# Design review: a nanobody against zebrafish Lrrc39

The target is leucine-rich repeat-containing protein 39 (Lrrc39) from Danio rerio.

Target sequence: MTGVTVCCGTVNSIKALWETRIKKTKDDLKKEKEQKDRRAVGRLTGAWEDRIILAKLKEKIVTEEGRVILRIEKEEWKTLPPALVQLSQIQEWQLHRIGLQRIPRFISSFQSLIVLDLSRNSVTEIPKEIGKLTRLRELLLSYNRVSYVPEELGCCENLEKLELAMNRDLDELPTQLSNLKKLSHLDLSMNQFTTIPDCVVNLPSLEWLDMGSNILETLPDNIHRMEKLHTLWLPRNELEYLPDNISRMKSLDTLVLSKNKLRDIPPLMEGMSNLRFVNFRDNPLTYDVTLPDLNEDVEEEENDREMFGREFMNFYIQEARKRGSQNFTSVLNVMLEGVSETA

Starting nanobody, numbered sequentially rather than by an antibody scheme: EVQVVESGGGLVQPGGSLRLSCAASGFTFSRYSYAMAWYRQAPGNQHERVAIITSGGSTNYPDSVKGRFTISRDNAKNTGYLQMNSLKSEDTAVYYCAARYWGEGYRPDYDYWGQGTQVTVSS

Predicted structure:
């Protein structure tokens, strides 16, 4: 067994080589295990984050009158996580004051959506994917930052209510909006519209329109095409006159024109039998008229009556007719006398 | 505080041109914060809006000046312009620049008016 002693030098060299290989193998296995563990932790962390986010979103779901509603208020969600798509059965989004900056393009996955209420957020644009929501009945985006409405909104064939009030840079709408055959309620107040867009006039079912606090100077001559419109809010604009065709709006019940620049009232409005509430307060009407009022006990109601209601309108039209004839005759006489004297 | 100051008025012959300027100060520097308009008033008349440009860049004119007047603005300088061509005697008036601001809150109907600049069109 002493031959092993001669191999002592050789055995030690072989042993060193094996120990080097063993160490290298251990180091390689350790590196491989560490890399595998890092990938596994990363994958599990991502899956747990998605499950945690989804669990939080599920806690925001309520059921009311048979509708599945996602309700979030006064909690910051600048964006909505893609995990939300796993809850595509939601029928209503009620997301108020959450600081939402955009409507996600994955909105198209929510084919059951009937109401999309994103009022009082920071939304800057409506994605074209909105047009995939063919069951959508209500789109509420008041108090946001929308400056552009995509033509694809015209594909929401069941849309009944659209609110875009206080989107302060909004000044136009796509022509395709007239494709909304069921749209009955449209709020465009507190924006920068300079006219009523043709697509609005061509909405066949519109019953209620608010364009108050815009910068309207005129109304379209074809406004009477709005045959179903019963309520028209136009306060705080720059209207100087009303087109004669306004008198042909047979369904009109309520017309608010306060705080405009109207100088006169079209005489044909006297025949608008369905017009029940009309408000001309704070307009520079040519004639100053006071209703004969037999009820002295209600001063505030009397003042409201003078600039409100059909009675004031009809009285003004009659007085304007009377005084206009007197003024015209006097001016003509002065003009004829003036020409004779200077000629 | 918000201020607007008009300049560029004067005496011009019929068929002539003038360019009015409206310098605004005290606004935020966002072009989406306001609309600019030009109004005119001849003696005995009410203010007539002759041009408006929205924060989105849409423009509108009454028929009396359409095709002759052009409104523009330079958002970097907070300055609006009214190019008035083919002037007529009927265009004689004091011209006012006005700015309407839609802030972060609801402020639907405040206006800032300049002192006015006289434009006289006569031969």

All structures and effects on binding below are computed predictions, presumably reasonable but not measured.

## 1. A35->T and D109->E

In the starting nanobody, the first reference, A35 in CDR1 grazes target Q192 and I215, and D109 in CDR3 forms a salt bridge with target R236. Predicted binding is greatly reduced, and neither mutation is kept. The variant cannot be placed reliably on the target. A branched threonine may crowd the interface, but the two mutations are not separated here.

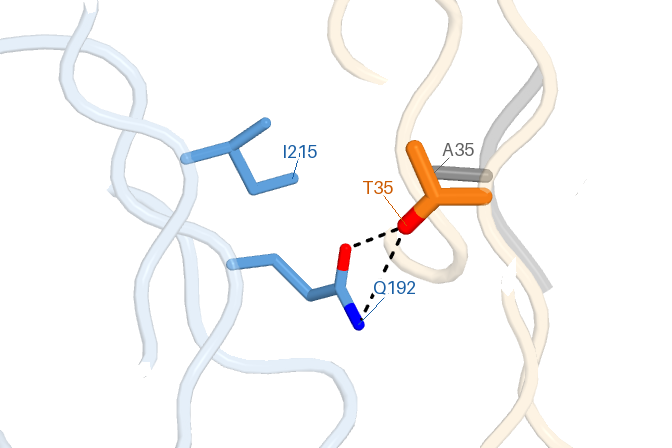
A35->T beside target Q192 and I215, with the old side chain gray, the new one orange and target residues blue. Throughout, dashed lines are the polar contacts of just the one model drawn; the text follows the consensus of the predictions, so the two can differ.

## 2. N60->T and D109->E

N60 in CDR2 rests against target T194, while binder D109 pairs with target R236. The variant shows slightly reduced predicted binding, so the reference stands. T60 hydrogen-bonds to target T194, but E109 only brushes R236, and binder W102 loses its packing against target R168. These losses may outweigh the new bond.

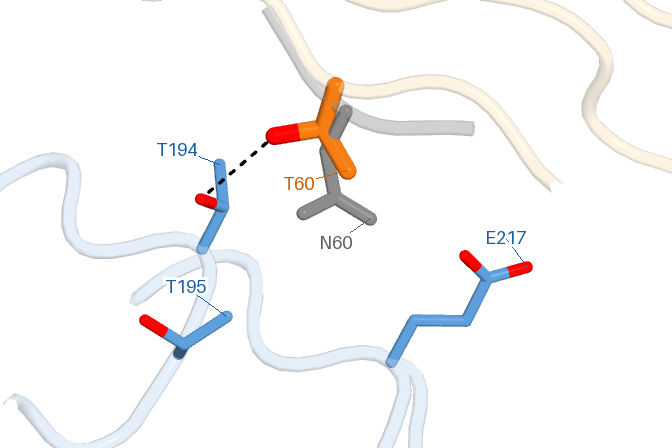
N60->T with target T194, T195 and E217.

## 3. A37->S and D109->E

Here the mutation of D109, the partner of target R236, accompanies one at CDR1 residue A37, which has no stable target contact. Predicted binding is unchanged, and the reference stays. Neither new residue engages the target. Binder R31 and S33 gain hydrogen bonds to target R168, and S33 another to Q192, while binder Y106 leaves target M190. The R236 salt bridge appears dispensable, or at least replaceable.

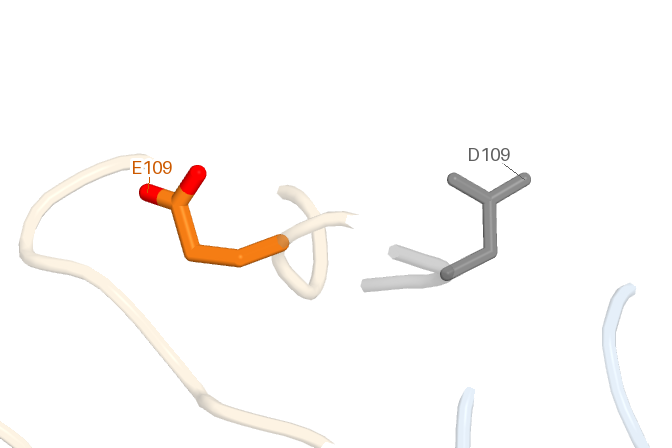
D109->E, with the old binder laid onto the new pose and no target residue near enough to draw.

## 4. R31->S, N60->R and D109->E

R31 in CDR1 makes no lasting contact, while binder N60 and D109 meet target T194 and R236, respectively. Predicted binding is sharply reduced, and the variant is dropped. No reliable binding mode emerges. Arginine may be too bulky beside target T194, though there are no contacts to confirm this.

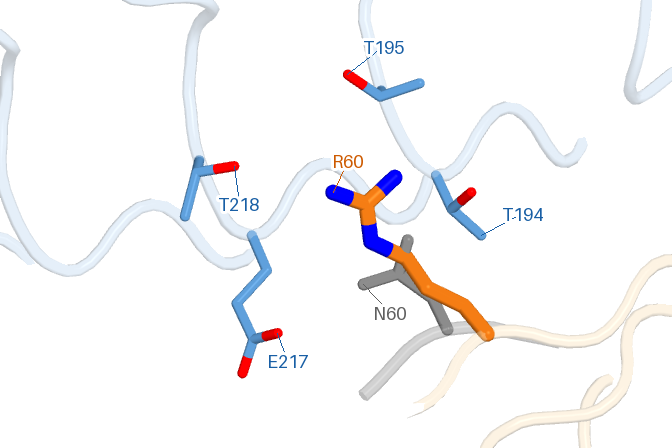
N60->R with target T194, T195, E217 and T218.

## 5. I52->V and D109->E

I52 in CDR2 lies against target I215, and binder D109 again starts from its salt bridge with target R236. Predicted binding is improved, and this variant becomes the reference. V52 packs against target T194, and E109 has no steady partner. Valine, one carbon smaller, may seat CDR2 more comfortably. It is the likelier contributor, since no earlier variant with D109->E brings a gain, but it is not tested alone.

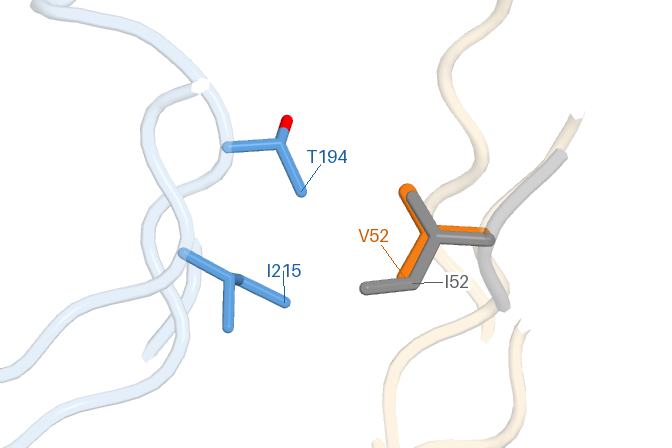
I52->V with target T194 and I215.

## 6. V52->I and A98->V

Binder V52 contacts target T194, whereas A98 in CDR3 has no regular target contact. The pair reduces predicted binding and is discarded. I52 returns to target I215, and V98 stays out of contact. The cost could come from restoring isoleucine, from extra bulk at the base of CDR3, or both.

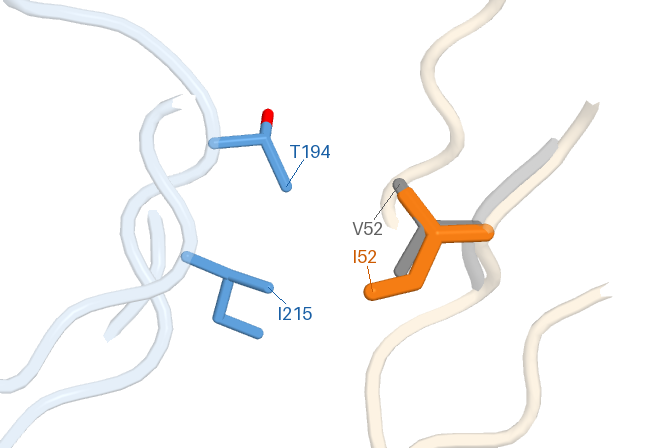
V52->I with target T194 and I215.

## 7. R100->L and G103->R

In the reference CDR3, R100 hydrogen-bonds to the backbone of target N214, and G103 skims target M166 and R168. Predicted binding is reduced, leaving the reference in place. L100 only grazes target I215 and E238, and R103 only M166. New contacts elsewhere, including a salt bridge from binder E104 to target R120, do not compensate. Leucine's inability to replace the arginine's hydrogen bond is one plausible cause.

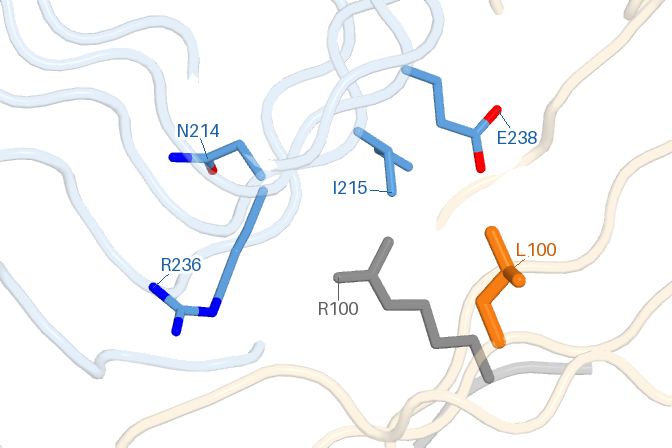
R100->L with target N214, I215, R236 and E238.

## 8. G56->R

G56 in CDR2 makes only glancing contact with target D171. This single mutation improves predicted binding and is carried into the reference. R56 lies against target S147, D169 and D171 and forms a salt bridge with D171. Elsewhere, binder P108 gains contact with target R236, while the Q46 hydrogen bond to target R263 and the S58 packing against D171 are lost. A long, positive side chain probably helps by reaching an acidic patch that glycine leaves open.

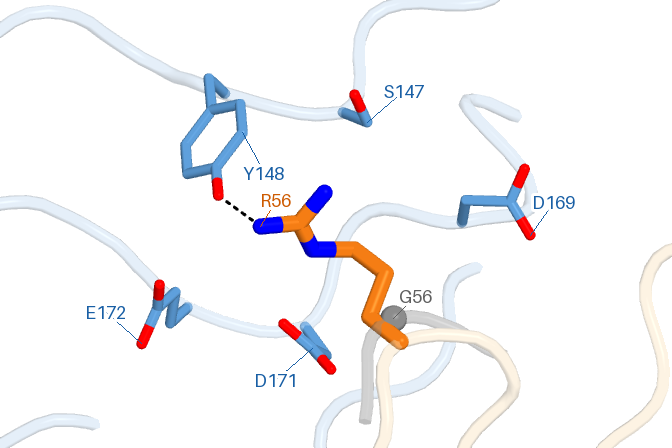
G56->R with target S147, D169, D171 and E172.

## 9. V52->I, R56->G and Y101->P

Binder V52 touches target T194, R56 covers the acidic patch around target D171, and Y101 in CDR3 has no stable contact. Predicted binding is greatly reduced, and the reference is retained. No dependable complex is modelled. Losing the arginine probably hurts, and proline may distort CDR3, but their shares are unknown.

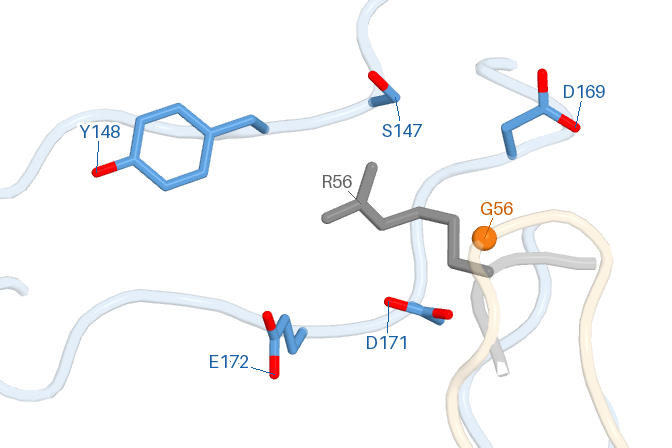
R56->G with target S147, D169, D171 and E172.

## 10. Y32->G and R56->K

Y32 in CDR1 has no consistent target partner, while binder R56 contacts target S147, D169 and D171. The result is improved predicted binding, and both mutations enter the reference. K56 keeps the packing and the D171 salt bridge and adds a hydrogen bond to the backbone of target S147. Binder Q46, R100 and W102 regain contacts with target R263, E238 and I215, respectively. Lysine may fit the patch better, while G32, itself out of contact, may let CDR1 relax.

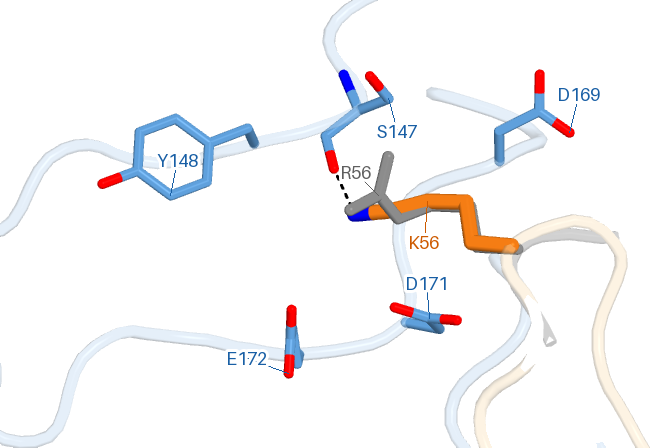
R56->K with target S147, D169, D171 and E172.

## 11. R31->S and V52->I

Binder R31 has no lasting contact, and V52 sits against target T194. Predicted binding is unchanged, so neither mutation is adopted. S31 remains unengaged, I52 meets target I215, and binder K56 gains a salt bridge with target E172. Any preference for valine at position 52 therefore seems modest or dependent on context.

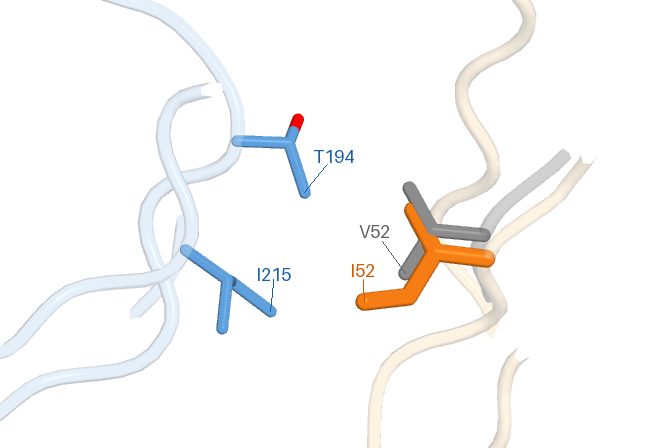
V52->I beside target T194 and I215.

## 12. G103->I

G103 in CDR3 lightly touches target M166 and R168. The mutation leaves predicted binding unchanged and is not kept. I103 merely brushes target M166, suggesting that the added hydrophobic group finds little surface to bury. Polar contacts shift elsewhere, including new backbone hydrogen bonds from binder H47 and R49 to target R263 and E240, without net benefit.

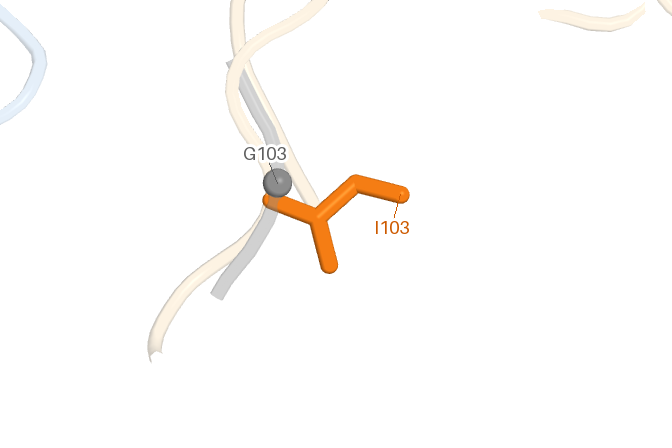
G103->I, with no target residue near enough to draw.

## 13. P62->K and R107->W

Framework residue P62 grazes target E217, and R107 in CDR3 has no steady contact. Predicted binding comes out unchanged, and the reference holds. K62 forms salt bridges with target E217 and E240. W107 packs against target M166, M190 and S213 and hydrogen-bonds to the S213 backbone. However, binder R49 loses its salt bridge to target E217, and binder Q46 its bond to R263. The gains may be offset, with K62 taking over a partner that R49 already serves.

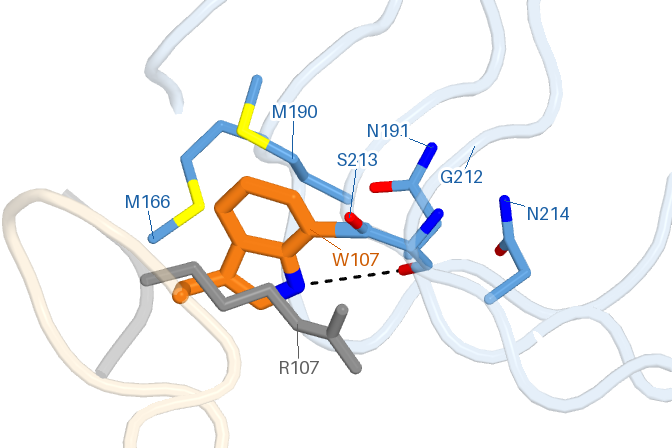
R107->W with target M166, M190 and S213.

## 14. G32->Y, V52->I and K56->S

Binder G32 has no stable contact, V52 meets target T194, and K56 engages target S147, D169 and D171. Predicted binding is strongly reduced, and the variant is set aside. The nanobody shifts on the target. Y32 stays unengaged, I52 touches target T194 and I215, and S56 offers only a hydrogen bond to D171. Lost charge and reach at position 56 are a likely cause, although the other mutations may contribute.

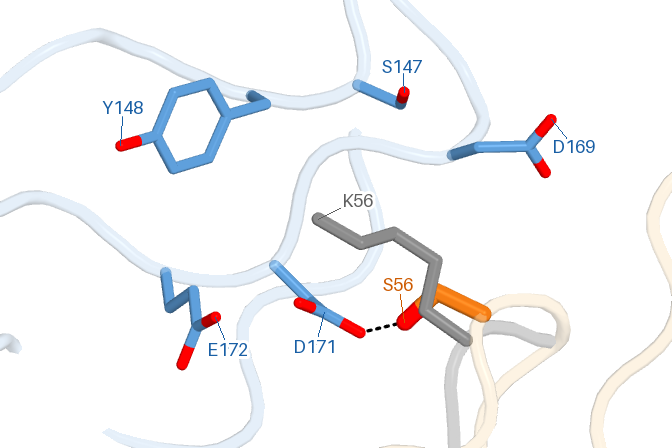
K56->S with target S147, D169, D171 and E172.

## 15. R31->S, V52->I and K56->R

Binder R31 lacks a steady partner, V52 rests on target T194, and K56 bonds to target S147 and D171. Predicted binding is reduced, and the reference remains. S31 makes no lasting contact, and I52 moves to target I215. R56 retains the lysine's contacts and adds a salt bridge with target E172, so the contacts do not explain the loss. Still, variant 11 differs only in having K56 and matches the reference, which points to a preference for lysine.

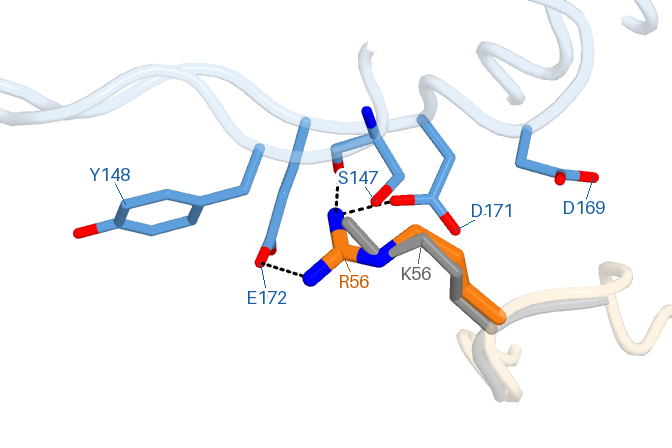
K56->R with target S147, D169, D171 and E172.

## What the predictions favor

Variant 10 is the best design overall, carrying Y32->G, I52->V, G56->K and D109->E relative to the start. Its predicted binding is greatly improved, and its interface is modelled with moderate confidence.

Final sequence: EVQVVESGGGLVQPGGSLRLSCAASGFTFSRGSYAMAWYRQAPGNQHERVAVITSKGSTNYPDSVKGRFTISRDNAKNTGYLQMNSLKSEDTAVYYCAARYWGEGYRPEYDYWGQGTQVTVSS

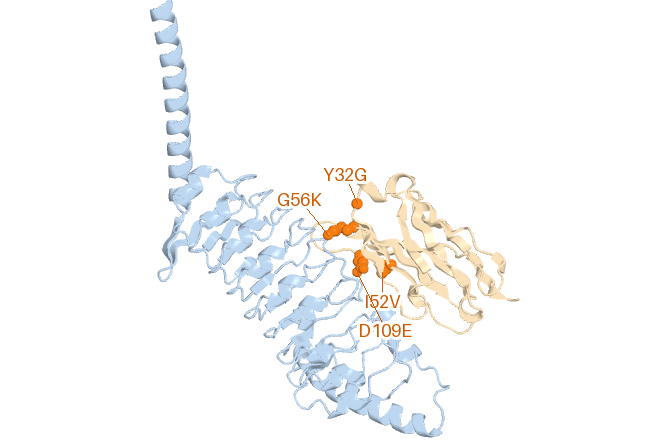
The final complex, with the target pale blue, the binder pale orange and side chains that differ from the start as orange spheres.

The predictions most clearly favor a long, positive side chain at binder position 56, facing target D169 and D171, with lysine ahead of arginine. Small polar binder residues T54, S55 and S58 hydrogen-bond to the same acidic pair, and S33 bonds to target R168 and D169. Binder position 52 suits a compact hydrophobic residue near target T194, with valine the safer choice and N60 alongside.

In the modelled interface, the binder's aromatic W102 covers target R168, N191, Q192 and I215. Binder R49 pairs with target E217 and joins Y39 and R100 at target E238, while binder Q46 and E104 reach target R263 and R145. Of these binder residues only R100 is varied, so their value is mostly inferred from contacts.

The predictions argue against short, uncharged residues at binder position 56. The binder mutations A35->T, N60->R, A98->V, R100->L and Y101->P also warrant caution, although each appears only in combination. Extra bulk at position 103 and added contacts from positions 62 and 107 bring no predicted gain.